# Engineering a Nanobody Against PilP

The target was the type IV pilus assembly protein PilP from Rhodobacterales.

Target sequence: MAESQTPKNVADTATIRAEIDLRRLSLLGVMGTEENPSALLRLPSGETAKVEPGTQVGRQVVAAIDDRGLALADHTGRTTWIQMPETRRGS

Starting nanobody, numbered sequentially: QVQLAESGGGLVQPGGSLRLSCSASGGIDLGYYVGWYRQAPGKQRELVASITKGSDPKTNYADSVKGRFTISRDNVEKRVYLEMNNLKPEDTAVYYCNAFIGRREYWGQGTQVTVSS

All structures and binding changes described here were predicted by computer, and none was measured in the laboratory.

## CDR1 and CDR3

With Y33F and R103K, the first candidate was expected to bind about as tightly as its parent, the starting design. Phe33 kept the tyrosine's contacts with target Gly54, Val61 and Ala63, suggesting that the hydroxyl was dispensable. Lys103 preserved the salt bridge to target Asp67 but no longer lay against Asp66. Neither mutation was kept.

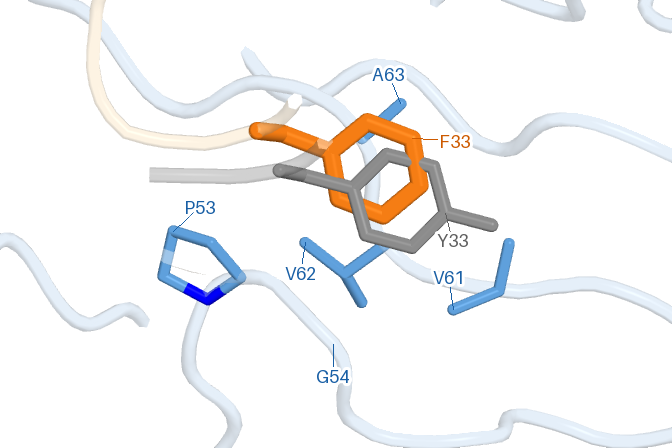
Y33F near target Gly54, Val61 and Ala63, with the old side chain in gray, the new one in orange and target residues in blue. Here and below, any dashes link polar atoms that lie close in one sampled model; the text counts only contacts that most of the models share.

Once Y32D and Y33G were in the sequence, predicted affinity was lower, and the binder could not be placed reliably. The parent's Tyr32 had rested against target Glu34, Glu35, Pro37 and Pro53. Removing both rings and putting an acid near those glutamates plausibly weakened this patch, and the parent was retained.

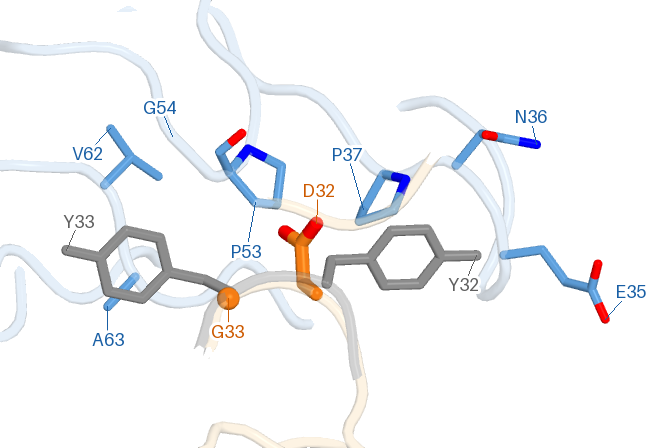
Y32D and Y33G, laid onto the parent's pose, near target Glu35, Pro37, Pro53 and Ala63.

For R103K with E105R, the computed effect on binding was strongly unfavorable, again without a trustworthy model of the complex. Because Lys103 had been tolerated earlier, suspicion fell on the charge reversal at binder position 105, where glutamate had hydrogen-bonded to target Thr79. The pair was rejected.

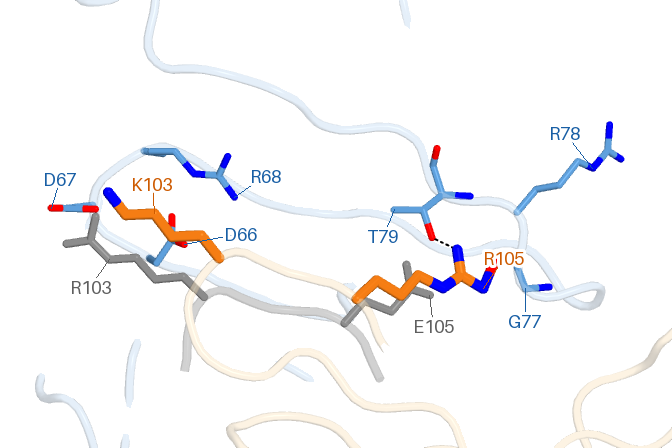
R103K and E105R near target Asp66, Asp67, Arg78 and Thr79.

## Across the three loops

When introduced together, T52S and R103S improved predicted binding. In CDR2, Ser52 only grazed target Pro53 and Gly54, whereas threonine had sat against the proline. In CDR3, Ser103 gave up the salt bridge to target Asp67 and hydrogen-bonded to Asp66. A short hydroxyl side chain may have suited this spot better than a long, flexible cation, although the mutations were not tested separately. This candidate became the parent.

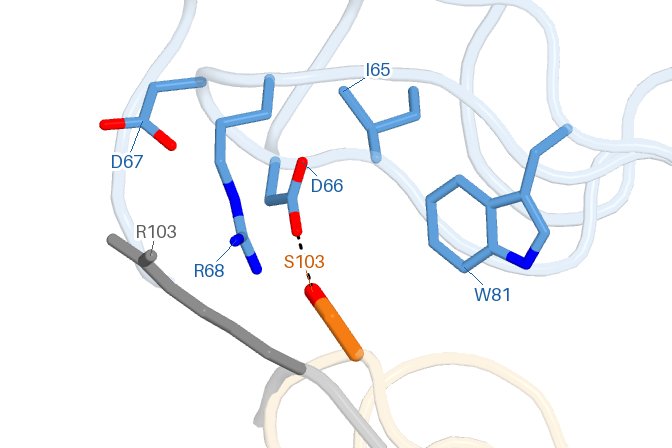
R103S near target Asp66, Asp67 and Trp81.

The combination of Y32R and R104V had a favorable computed effect. Arg32 kept the contacts with target Glu35, Pro37 and Pro53, and the hydrogen bond that tyrosine made to the Glu34 backbone in this parent moved to the Glu35 backbone. Arginine offers an aliphatic stem for the prolines and a positive charge near the acidic loop, which may have helped. Binder position 104 had no persistent target contact before or after. Elsewhere, binder Asp63 gained a salt bridge to target Arg17. Both mutations were carried forward.

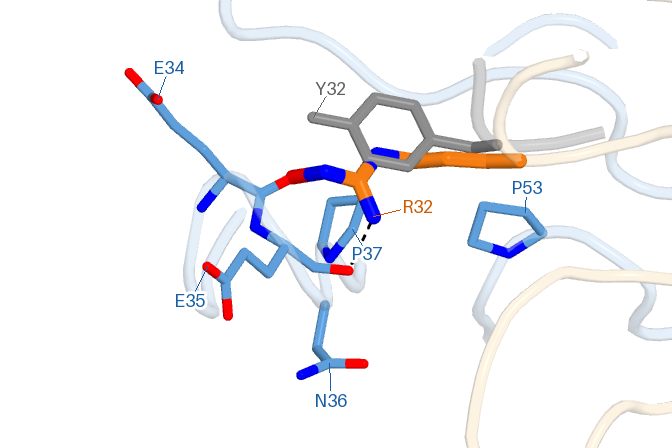
Y32R near target Glu34, Glu35, Pro37 and Pro53.

Placed in this new parent, S52Y and K58R shifted predicted binding sharply for the worse. Tyr52 made fuller contact with target Pro53. Arg58 kept the salt bridge to target Glu52 but lost the lysine's contacts with Gly54 and Thr55. The bulkier pair may have prevented CDR2 from settling closely, and it was discarded.

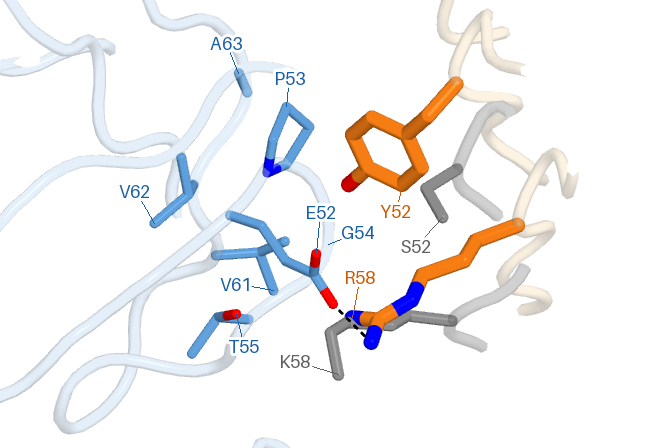
S52Y and K58R near target Glu52, Pro53, Gly54 and Thr55.

## CDR1 and the target's prolines

With R32E and Y33I, the binder was expected to bind less tightly. Glu32 still touched target Pro53 and found a hydrogen bond to the Ile65 backbone, but it left Glu35 and Pro37, as charge repulsion might cause. Ile33 reached target Ala63 but not Val61. The parent stood.

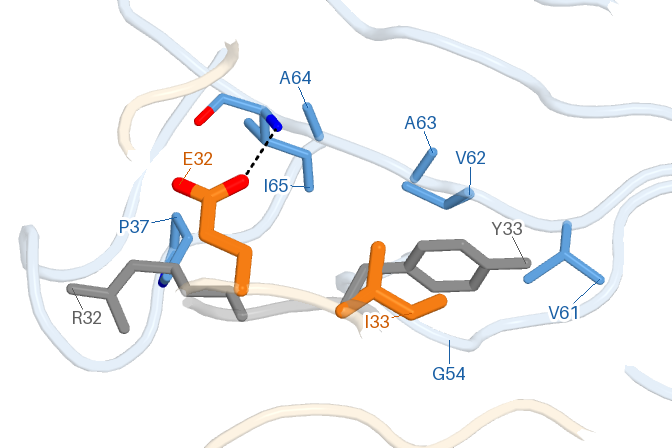
R32E and Y33I near target Pro37, Val61, Ala63 and Ile65.

Once R32S and Y33N were present, modelled affinity was essentially unchanged, and neither was adopted. Ser32 retained only target Pro53, and Asn33 only Ala63. These losses resembled those of the preceding candidate, so reduced contact alone did not explain that result. The acid at binder position 32 was a plausible difference.

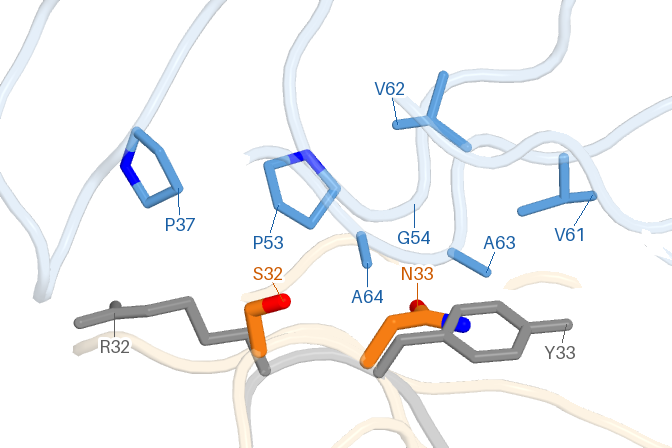
R32S and Y33N near target Pro37, Pro53, Val61 and Ala63.

## CDR2 and CDR3 at the target's acidic residues

For K58N with S103G, the predicted effect was unfavorable. Asn58 hydrogen-bonded to target Glu52 and the Pro53 backbone, but a neutral amide could not replace the lysine's salt bridge. Gly103 lost the hydrogen bond to target Asp66 and merely brushed that residue and Trp81. Either loss could have mattered, and both mutations were dropped.

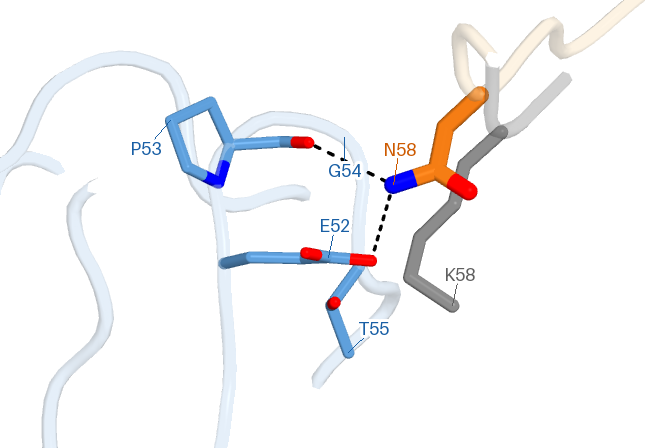
K58N near target Glu52, Pro53, Gly54 and Thr55.

Introducing S52I, K58R and S103V impaired computed binding. Ile52 lay against target Pro53 and Gly54, and Arg58 kept the Glu52 salt bridge. Val103 traded a hydrogen bond for contact with target Ala64, Ile65, Asp66 and Trp81. Meanwhile, binder Asn60 lost its hydrogen bond to the target Gly54 backbone. The larger side chains touched more of the target but may have disturbed the fit nearby, and the parent remained.

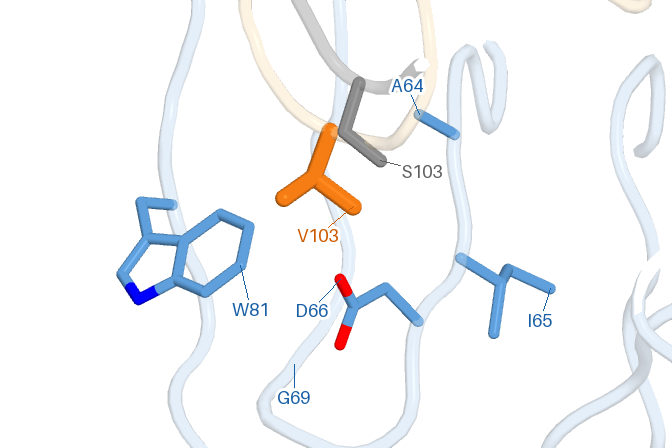
S103V near target Ala64, Ile65, Asp66 and Trp81.

## Loop residues facing the target's strands

The pair Y33H and S103G had a strongly unfavorable predicted effect and was set aside. His33 kept the contacts with target Val61 and Ala63, while Gly103 again lost the bond to Asp66. A more polar ring might suit this nonpolar patch poorly, but asparagine had been tolerated there. The contacts did not account for so large a decline.

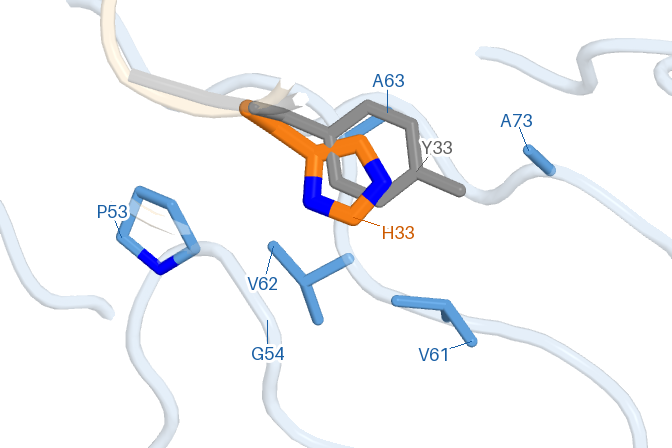
Y33H near target Gly54, Val61 and Ala63.

In the same parent, R32I and S52D moved modelled binding far in the unfavorable direction. Ile32 covered target Pro37 and Pro53 but lost Glu35 and its backbone hydrogen bond. Asp52 hardly reached target Pro53 and brought a negative charge into the neighborhood of target Glu52. Binder Lys58 also lost contact with target Gly54 and Thr55. Repulsion was one possible cause, and neither mutation was kept.

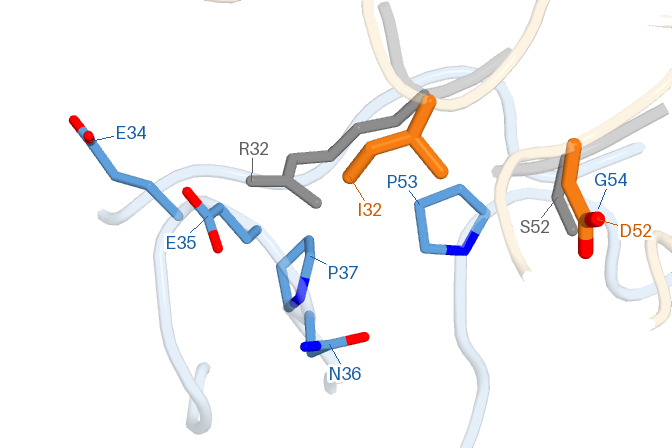
R32I and S52D near target Glu35, Pro37, Pro53 and Gly54.

With Y33F and E105Y, the binder was expected to bind much less tightly, so the parent was retained. Phe33 preserved the contacts with target Val61 and Ala63. Tyr105 pressed against target Gly77 and Thr79, which glutamate touched only lightly in this parent. Since Phe33 had been tolerated before, losing the binder's Glu105 was again the likelier cause. Its acid may complement nearby target Arg78, although no such salt bridge was modelled.

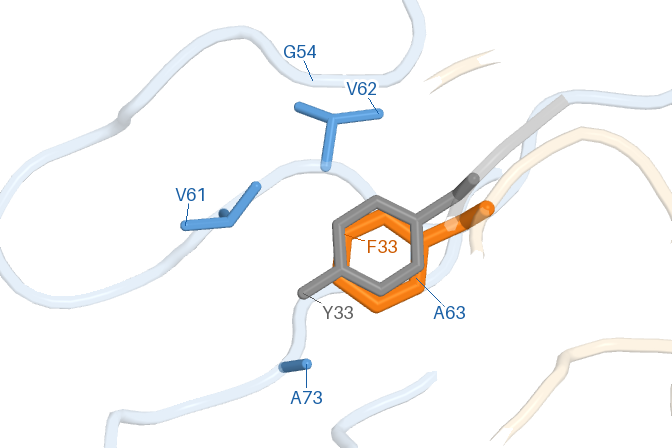
Y33F near target Gly54, Val61 and Ala63.

Once R32K and S52T were in place, predicted affinity stayed about the same. Lys32 reproduced the arginine's contacts with target Glu35, Pro37 and Pro53, with the backbone hydrogen bond shifting to Glu34. Thr52, like serine, just skimmed target Pro53 and Gly54. These conservative exchanges appeared tolerable but were not adopted.

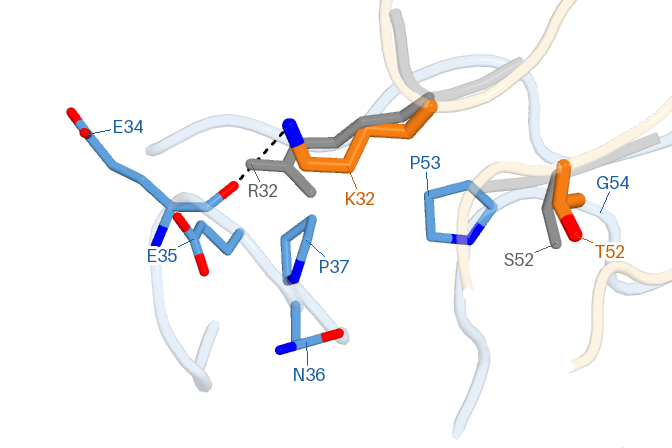
R32K and S52T near target Glu34, Glu35, Pro53 and Gly54.

For Y33G, S52L and F100W together, the computed effect was strongly unfavorable, and no dependable binding arrangement emerged. In the parent, Phe100 lay against target Ala63, Ala64 and Thr79, and Tyr33 also met Ala63. Removing one ring while enlarging the other and the side chain at binder position 52 may have spoiled the fit. No single mutation could be blamed, and all were rejected.

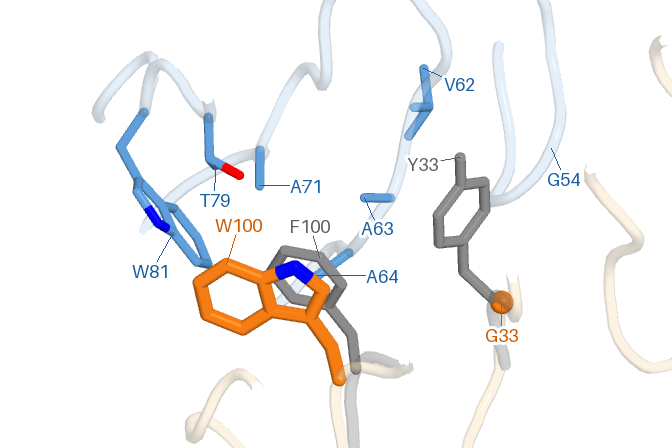
F100W and Y33G, laid onto the parent's pose, near target Ala63, Ala64, Thr79 and Trp81.

## The edges of the interface

When introduced into the parent, S50D and S103L weakened predicted binding. Asp50, like serine, made only marginal contact with target Val61, a nonpolar neighbor that offers nothing to a charge. Leu103 touched target Asp66 but could not hydrogen-bond to it. Either mismatch might have been responsible, and the parent was unchanged.

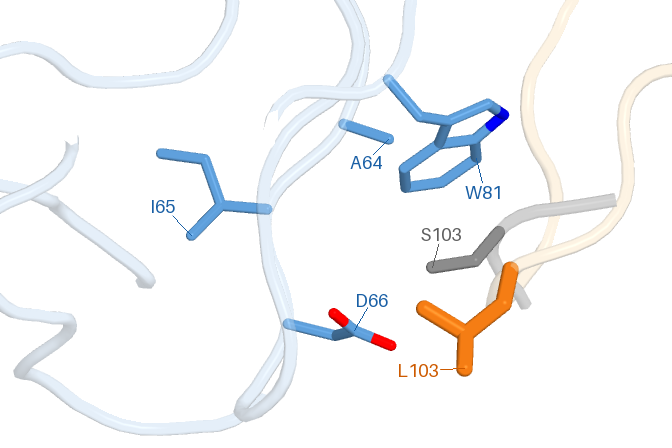
S103L near target Ala64, Asp66 and Trp81.

The set R32L, D56N and S103A had a favorable computed effect. Leu32 lost the backbone hydrogen bond but kept target Glu35, Pro37 and Pro53, whose rings suit a hydrophobic partner. Ala103 rested against target Asp66 without a hydrogen bond. Binder position 56 made no lasting target contact, though removing its charge may have eased repulsion from this acidic face. The salt bridge from binder Asp63 to target Arg17 disappeared, so it was apparently not essential. The gain could not be assigned to one mutation, and all three were kept.

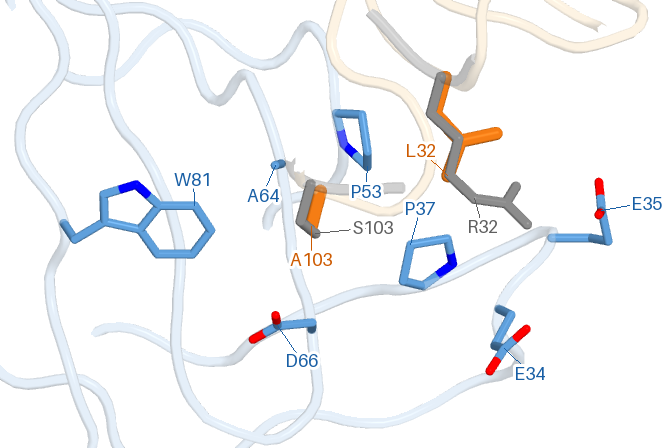
R32L and S103A near target Glu35, Pro37, Pro53 and Asp66.

## What the target favors

This last candidate was the best overall and was predicted to bind far better than the starting nanobody, with a confidently modelled interface. It differed from the start by Y32L, T52S, D56N, R103A and R104V.

Final sequence: QVQLAESGGGLVQPGGSLRLSCSASGGIDLGLYVGWYRQAPGKQRELVASISKGSNPKTNYADSVKGRFTISRDNVEKRVYLEMNNLKPEDTAVYYCNAFIGAVEYWGQGTQVTVSS

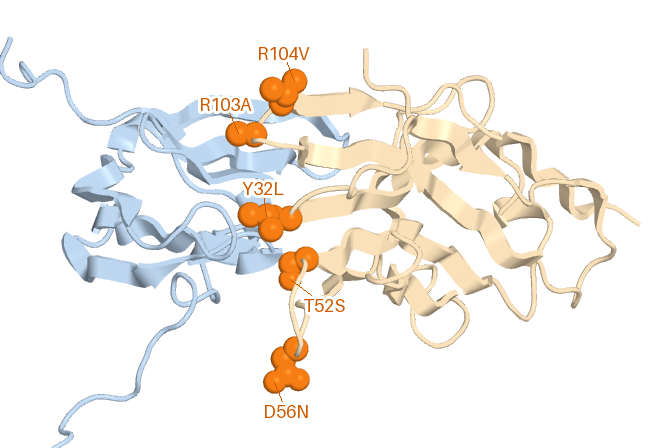
The final complex, with the target in pale blue, the binder in pale orange and side chains that differ from the start as orange spheres.

In the final model, binder Tyr33 and Phe100 covered the target strand around Val61, Ala63 and Ala64, and Lys58 paired with target Glu52. Framework residues Tyr37, Gln44, Arg45, Leu47 and Trp107 held the target's His75 to Gly77 turn, while Asn60 bonded to the target Gly54 backbone. These framework positions were never varied.

Because mutations always came in groups, the preferences remain inferences. At binder position 32, the predictions favored leucine, arginine or lysine spanning target Glu35, Pro37 and Pro53, although serine was tolerated. They favored keeping tyrosine or phenylalanine at 33, lysine at 58, phenylalanine at 100 and glutamate at 105, along with small residues at 52 (serine or threonine) and 103 (alanine or serine). They argued against acids at 32, 50 or 52, glycine at 33 or 103, and bulky hydrophobic groups at 52 or 103, even where the larger side chain touched more of the target.